# Designing an antibody Fv against a Thoeris anti-defense 2-like protein

The target was a bacterial Thoeris anti-defense 2-like domain-containing protein.

Target sequence: MTFEEILPEIKQGKKAIRQGWGGSELYIFEVQQPVEAGEAVTPYFLIRTKETPALSMFQPTVCDILADDWRLVD

Starting Fv, numbered sequentially along its heavy (H:) and light (L:) chains: VH: QVQLQQSGPEDVKPGASVKISCKASGYSLSDSDDSFNWVKQSPGKGLEWLAHIFDGIVTFYNPSLKSRATLTVDKSSSTVYLELRSLTSEDSSVYYCARESKLDDIYVMDYWGQGTTVTVSS VL: DIVMTQTPSSLPVSLGDQASISCRSSQSLRSRRGYIRLEWYLQKPGQSPKLLIYKASNRASGVPDRFSGSGSGTDFTLKISRVEAEDLGIYYCFQDDKRPLTFGAGTKLELK

The predicted pose of the binder on its target:
């Protein structure tokens, strides 16, 4: 799938991955309604890995956006 | 004491399929974010990574398998499976399963099964 | 694919010798978070591989301190300060920074 095709699925709460990712990367997902100190925060992506900390911010590169090897995890 | 017990030897003909099992004991797959890998060892070629499954659902395959493999997990029996289809003589090898565990701050293949010999002969 | 080049392919030793095994990767093995994704495995005759070293230099549980790993970037070394009979077998370096995950071709540590 392209990023354009998979993005609606991610926005519905599904996890996604690129087939060509490295050994430590597992999937990305969206945090849909983040809150800090009672204030709404805009949504963002996290990536889960096999390293500590397990979760970090994911900011798609141009290569990620133009890739066609995206797939759903669940 | 985590142990991985693999299924017994397989003798098959070219074009057949085989499904190798890897049963985990001393540990429950239903309770964790577990990672398992399959590793092939053919005569004279050393070790080749084949596939990885995380949390029973996230799968990665070596392109060398040419989409002929499927990983699955039965969490109720704590068993990981590797199915190989359309076998050729090049698939004759020992196949290992390996479980990842967390050491300090990363996951590594710390537990290995005893290996399963697959022989493909005409 | 990351190519892992091990040297030598065979290393004849006497018991009590120091042994040194080299592994070179075609690319850096540093992950997004800065970890070195390099491991060493020992496969004794008739056995499954066993983890010796992770993160290039950290000994796995139960591994004697005569084993030491070093290196960063693309050049890595495993040293055995005093070879014992139980150390004989085939040593593999392994990377899990980039898929497909890859092993070196192995180094056979054997008696002269």
């Amino acid at each position: 799938m392209t990023f354009e095709e998979i993005l609606p699925e991610i926005k519905q709460g599904k996890k996604a991955i690129r087939q060509g990712w490295g050994g430590s990367e597992l999937y990305i997902f969206e945090v849909q309604q983040p809150v800090e100190a009672g204030e709404a925060v805009t949504p963002y992506f996290l990536i889960r890995t096999k390293e500590t900390p397990a979760l970090s911010m994911f900011q798609p590169t141009v290569c990620d956006i133009l890739a066609d090897d995206w797939r759903l995890v669940d | 004491q985590v142990q991985l017990q693999q299924s017994g030897p397989e003798d098959v003909k070219p074009g057949a399929s085989v499904k190798i099992s890897c049963k985990a004991s001393g540990y429950s797959l239903s309770d964790s974010d577990d990672s398992f890998n399959w590793v092939k060892q053919s005569p004279g070629k050393g070790l080749e990574w084949l596939a990885h499954i995380f949390d029973g659902i996230v799968t990665f395959y070596n392109p060398s398998l040419k989409s002929r493999a499927t990983l699955t997990v039965d969490k109720s029996s704590s068993t990981v499976y590797l199915e190989l289809r359309s076998l050729t003589s090049e698939d004759s090898s020992v196949y290992y399963c390996a479980r990842e565990s967390k050491l300090d701050d990363i996951y590594v293949m710390d537990y290995w099964g005893q290996g399963t010999t697959v022989t493909v002969s005409s | 694919d990351i190519v892992m080049t091990q040297t030598p392919s065979s290393l004849p030793v006497s018991l009590g010798d120091q042994a040194s095994i080299s592994c070179r990767s075609s690319q850096s093995l540093r992950s997004r978070r800065g970890y070195i994704r390099l491991e060493w495995y020992l496969q004794k005759p008739g056995q499954s591989p066993k983890l010796l070293i992770y993160k290039a230099s950290n000994r796995a549980s139960g591994v004697p301190d005569r084993f030491s790993g070093s290196g960063s970037g693309t050049d890595f070394t495993l040293k055995i300060s005093r070879v014992e009979a139980e150390d004989l077998g085939i040593y593999y370096c392994f990377q899990d920074d980039k898929r497909p995950l890859t092993f070196g071709a192995g180094t056979k540590l054997e008696l002269k």

All structures and binding outcomes here were predicted by computer, not measured.

## The heavy chain and the target's Lys50 region

The first trial, H:D105G, was predicted to improve binding. In CDR-H3, H:Asp105 had hydrogen-bonded to target Thr52 through its backbone (residues without a prefix are the target's). Glycine kept the bond between the two main chains, suggesting that the acidic side chain was dispensable, though the contacts left the gain itself unexplained. This became the parent sequence.

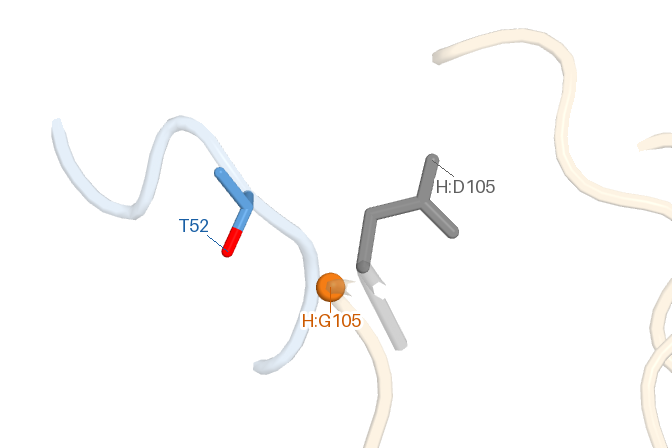
H:D105G beside Thr52, with the old side chain in gray, the new one in orange and target residues in blue. These views use one predicted model apiece and draw its polar contacts as dashes; the text counts only contacts that most of the models share.

My read on H:Y107F, L:R33K and L:Y35W together was a probable loss in affinity. H:Phe107 still lay against Lys50, but L:Lys33 lacked arginine's hydrogen bond to Ser56, and L:Trp35 lacked tyrosine's bond to the Thr52 backbone. No single substitution could be blamed, and none was kept.

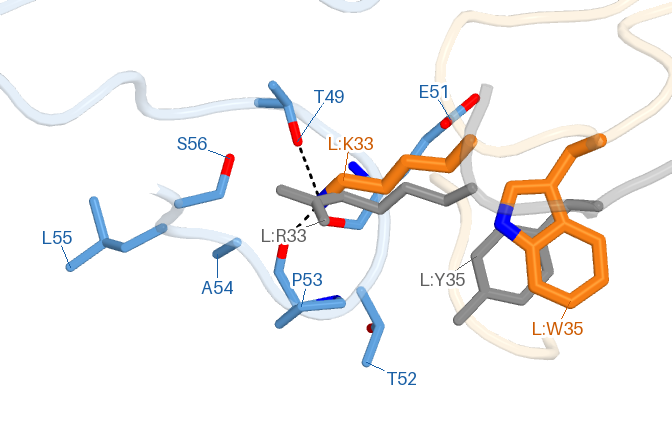
L:R33K and L:Y35W along the target stretch from Thr49 to Ser56.

H:Y107W had a neutral influence on predicted binding. Tryptophan rested against Lys50 as tyrosine had, and added a main-chain hydrogen bond to it. Either ring seemed to suit the lysine's long aliphatic stem, and the parent sequence stayed.

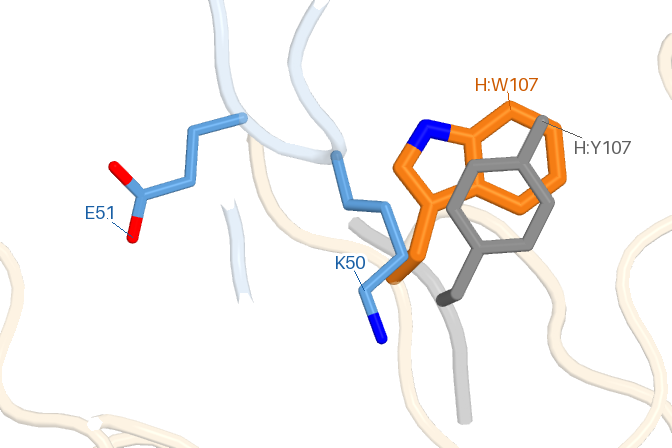
H:Y107W next to Lys50 and Glu51.

With H:F54I, binding would probably have been compromised. H:Phe54, in CDR-H2, had touched Leu26 and Lys50, while the variant could not be placed reliably on the target. A shorter, branched side chain may have been a poor replacement for the flat ring, so phenylalanine remained.

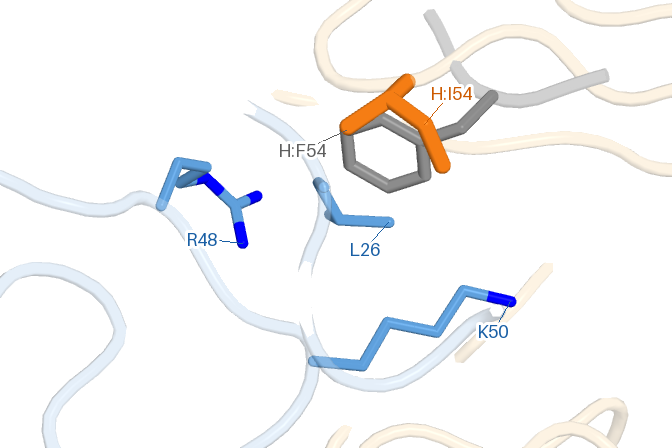
H:F54I with Leu26, Arg48 and Lys50.

## The target loop around Trp21 and Gly22

For L:R99S, my read was a probable large gain in affinity. In CDR-L3, arginine had hydrogen-bonded to the backbones of Trp21, Gly22 and Gly23. Serine stayed against Gly22 and made a main-chain bond with Gly20 instead. Meanwhile H:Phe60 gained contact with Trp21 and Gly22, and H:His52 bonded to Lys50. Removing bulk plausibly let this glycine-rich loop settle against both chains, and the substitution joined the parent sequence.

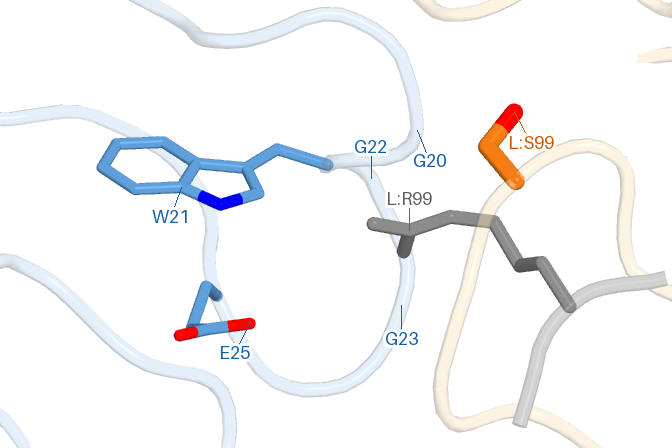
L:R99S against the Gly20–Gly23 loop and Glu25.

H:F60Q disfavored binding in the prediction and was dropped. The CDR-H2 phenylalanine had nestled among Ile17, Trp21, Gly22 and Leu26. Glutamine kept Ile17 and hydrogen-bonded to the Trp21 backbone but gave up the other packing, and CDR-L3 lost main-chain bonds to Ser24. A polar bond apparently could not make up for a ring on this largely hydrophobic patch.

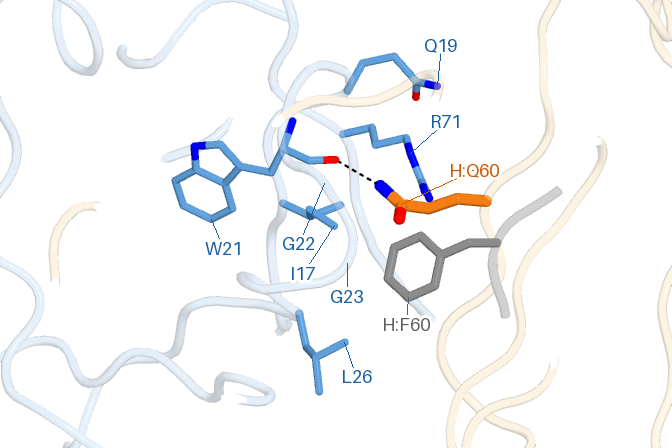
H:F60Q among Ile17, Trp21, Gly22 and Leu26.

## CDR-L1 and the target's Thr49–Ser56 stretch

L:R33F would probably have left binding untouched. Arginine had hydrogen-bonded to Thr49, Ser56 and the Pro53 backbone, whereas phenylalanine simply lay against Ile47, Thr49 and Ser56. Nonpolar contact seemed able to stand in for those bonds, but with no advantage the parent sequence kept arginine.

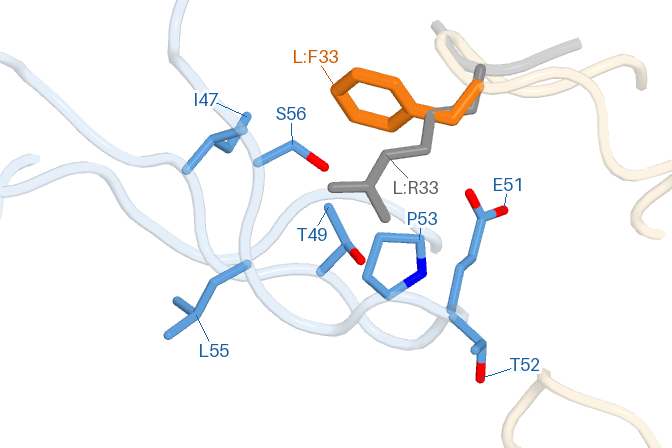
L:R33F near Ile47, Thr49, Pro53 and Ser56.

I read the combination of H:K102H, L:Y35L and L:L101I as probably making no real difference. H:His102 and L:Leu35 each lost a hydrogen bond to Thr52, though the leucine still touched Glu51. L:Ile101, like the leucine before it, only grazed Gly22. Those bonds looked expendable in this combination, which was not carried forward.

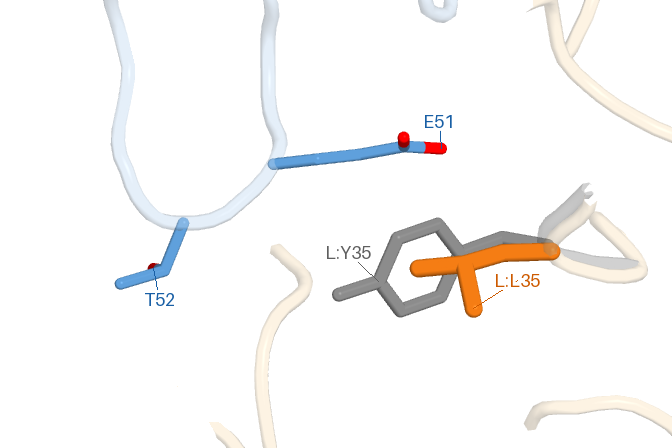
L:Y35L beside Glu51 and Thr52.

## The surface around target Ser24 and Glu51

Together, H:S35T, L:R32S and L:D97F favored binding in the model, and all entered the parent sequence. H:Thr35 remained marginal to Lys50, and L:Ser32 gave up arginine's salt bridges to Glu25 and Asp64. L:Phe97 traded some of aspartate's hydrogen bonding to Ser24 for packing, kept the main-chain bond, and removed a negative charge near Glu25. Relief of that repulsion may have helped, but the trial did not separate the substitutions.

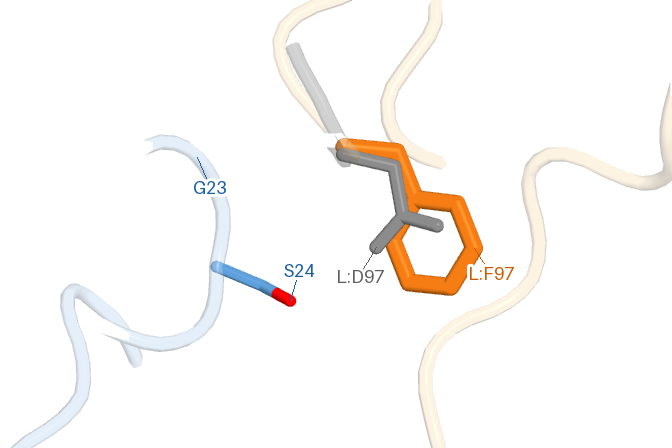
L:D97F beside Gly23 and Ser24.

With L:F97L, binding would probably have stayed the same. Leucine lost the ring's contact with Ser24 but preserved the main-chain hydrogen bond, suggesting that the ring contributed little. The parent sequence was unchanged.

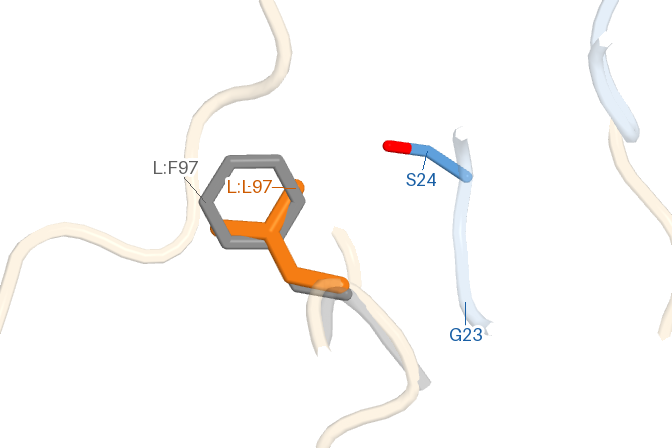
L:F97L beside Gly23 and Ser24.

My read on L:R33P was a probable drop in affinity, so it was set aside. Proline lost arginine's hold on Thr49, Pro53 and Ser56 and merely brushed Glu51. Unlike phenylalanine, it offered no replacement packing, and its rigid backbone may also have disturbed CDR-L1.

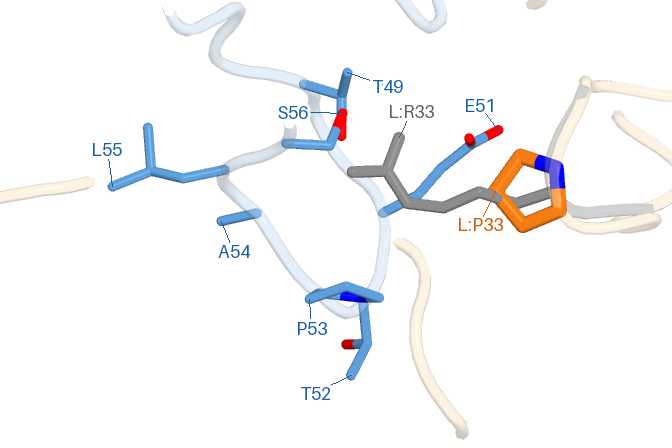
L:R33P facing the Thr49–Ser56 stretch.

H:F60R, L:Y35V and L:R37T in combination strongly disfavored predicted binding and were discarded. No trustworthy arrangement of the complex emerged. The trial put a charge on the hydrophobic patch under H:Phe60, shortened L:Tyr35 beside Glu51, and removed L:Arg37's salt bridge to that glutamate. Any of these could have contributed.

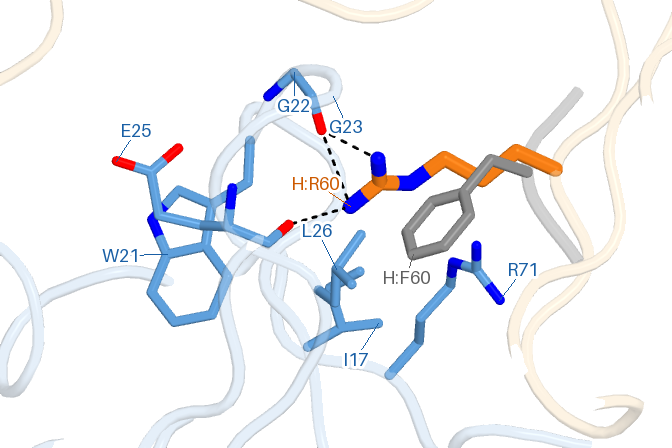
H:F60R with Ile17, Trp21, Gly22 and Leu26.

L:F97N would probably have had no effect on binding and was not adopted. Asparagine kept the main-chain bond to Ser24 and replaced packing with further hydrogen bonds, much like the original aspartate without its charge. Polar and nonpolar side chains both seemed acceptable here.

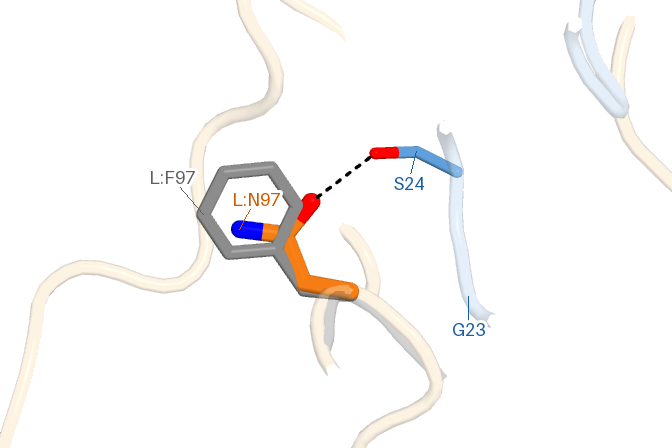
L:F97N beside Gly23 and Ser24.

I read L:R37Y, L:F97L and L:S99N together as a probable large loss in affinity, and the parent sequence stood. The model gave no dependable binding geometry. Since L:F97L alone had been neutral, suspicion fell on losing L:Arg37's salt bridge to Glu51, crowding Gly20 and Gly22 with L:Asn99, or both.

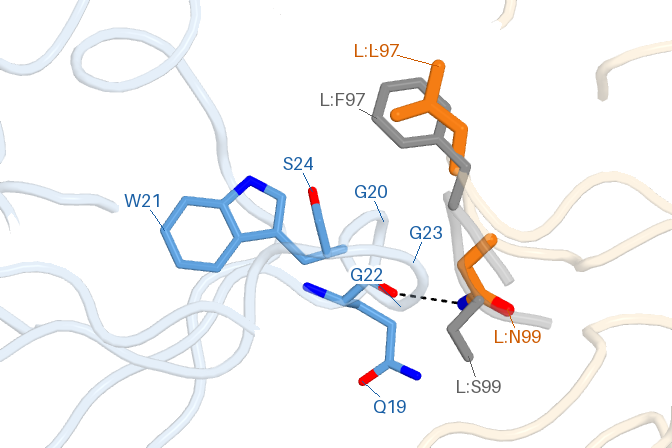
L:S99N and L:F97L along the target loop from Gln19 to Ser24.

L:F97Y was neutral for predicted binding and was not retained. Tyrosine reproduced phenylalanine's main-chain bond and packing with Ser24, and its hydroxyl found no partner on the target.

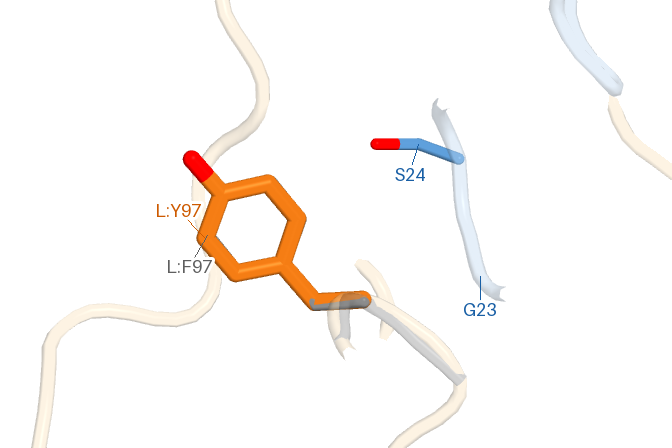
L:F97Y beside Gly23 and Ser24.

With L:S31A, binding would probably have been severely compromised, so serine stayed. Its hydroxyl had hydrogen-bonded to Glu51, while alanine only skimmed Ser24 and Glu51. Nearby L:Arg33 also lost contact with Thr49 and its bond to the Pro53 backbone. That small hydroxyl apparently helped position CDR-L1 on the target.

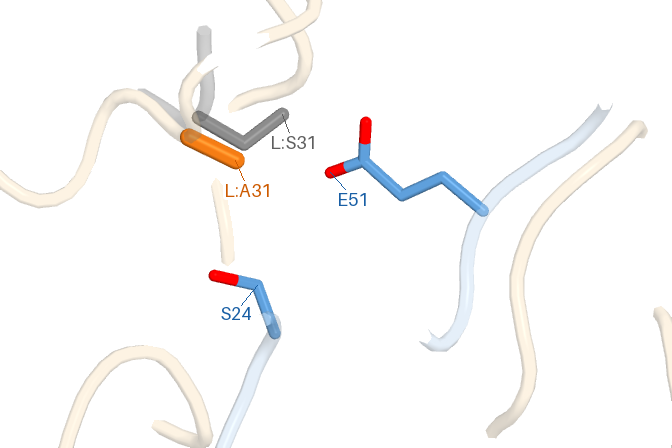
L:S31A near Ser24 and Glu51.

## What this target wants from a binder

The best design carried H:S35T, H:D105G, L:R32S, L:D97F and L:R99S. It had a confidently modelled interface and was predicted to bind far better than the starting Fv.

Final sequence: VH: QVQLQQSGPEDVKPGASVKISCKASGYSLSDSDDTFNWVKQSPGKGLEWLAHIFDGIVTFYNPSLKSRATLTVDKSSSTVYLELRSLTSEDSSVYYCARESKLDGIYVMDYWGQGTTVTVSS VL: DIVMTQTPSSLPVSLGDQASISCRSSQSLRSSRGYIRLEWYLQKPGQSPKLLIYKASNRASGVPDRFSGSGSGTDFTLKISRVEAEDLGIYYCFQDFKSPLTFGAGTKLELK

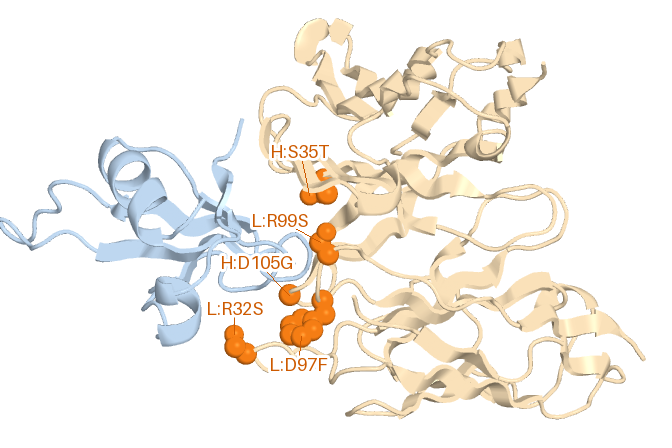
The final complex, with the target in pale blue, the binder in pale orange and the side chains that differ from the start as orange spheres.

The predictions favored aromatic rings in CDR-H2, with H:Phe54 against Leu26, Tyr27 and Arg48, and H:Phe60 over Ile17, Trp21, Gly22 and Leu26. At Glu51 they favored the hydroxyl of L:Ser31. The salt bridge from L:Arg37 also looked worth keeping, although that residue was only changed alongside others. Where the binder met target loops through its backbone, small residues did better: L:Ser99 at Gly20, and H:Gly105 at Thr52.

Other positions were more permissive. L:97 accepted every uncharged side chain tried, each keeping the main-chain bond to Ser24. H:107 took tyrosine or tryptophan against Lys50, and L:33 took arginine or phenylalanine near Thr49 and Ser56.

The predictions argued against isoleucine at H:54, a polar side chain at H:60, proline at L:33, a long arginine at L:99 and, most sharply among single substitutions, removing the hydroxyl at L:31.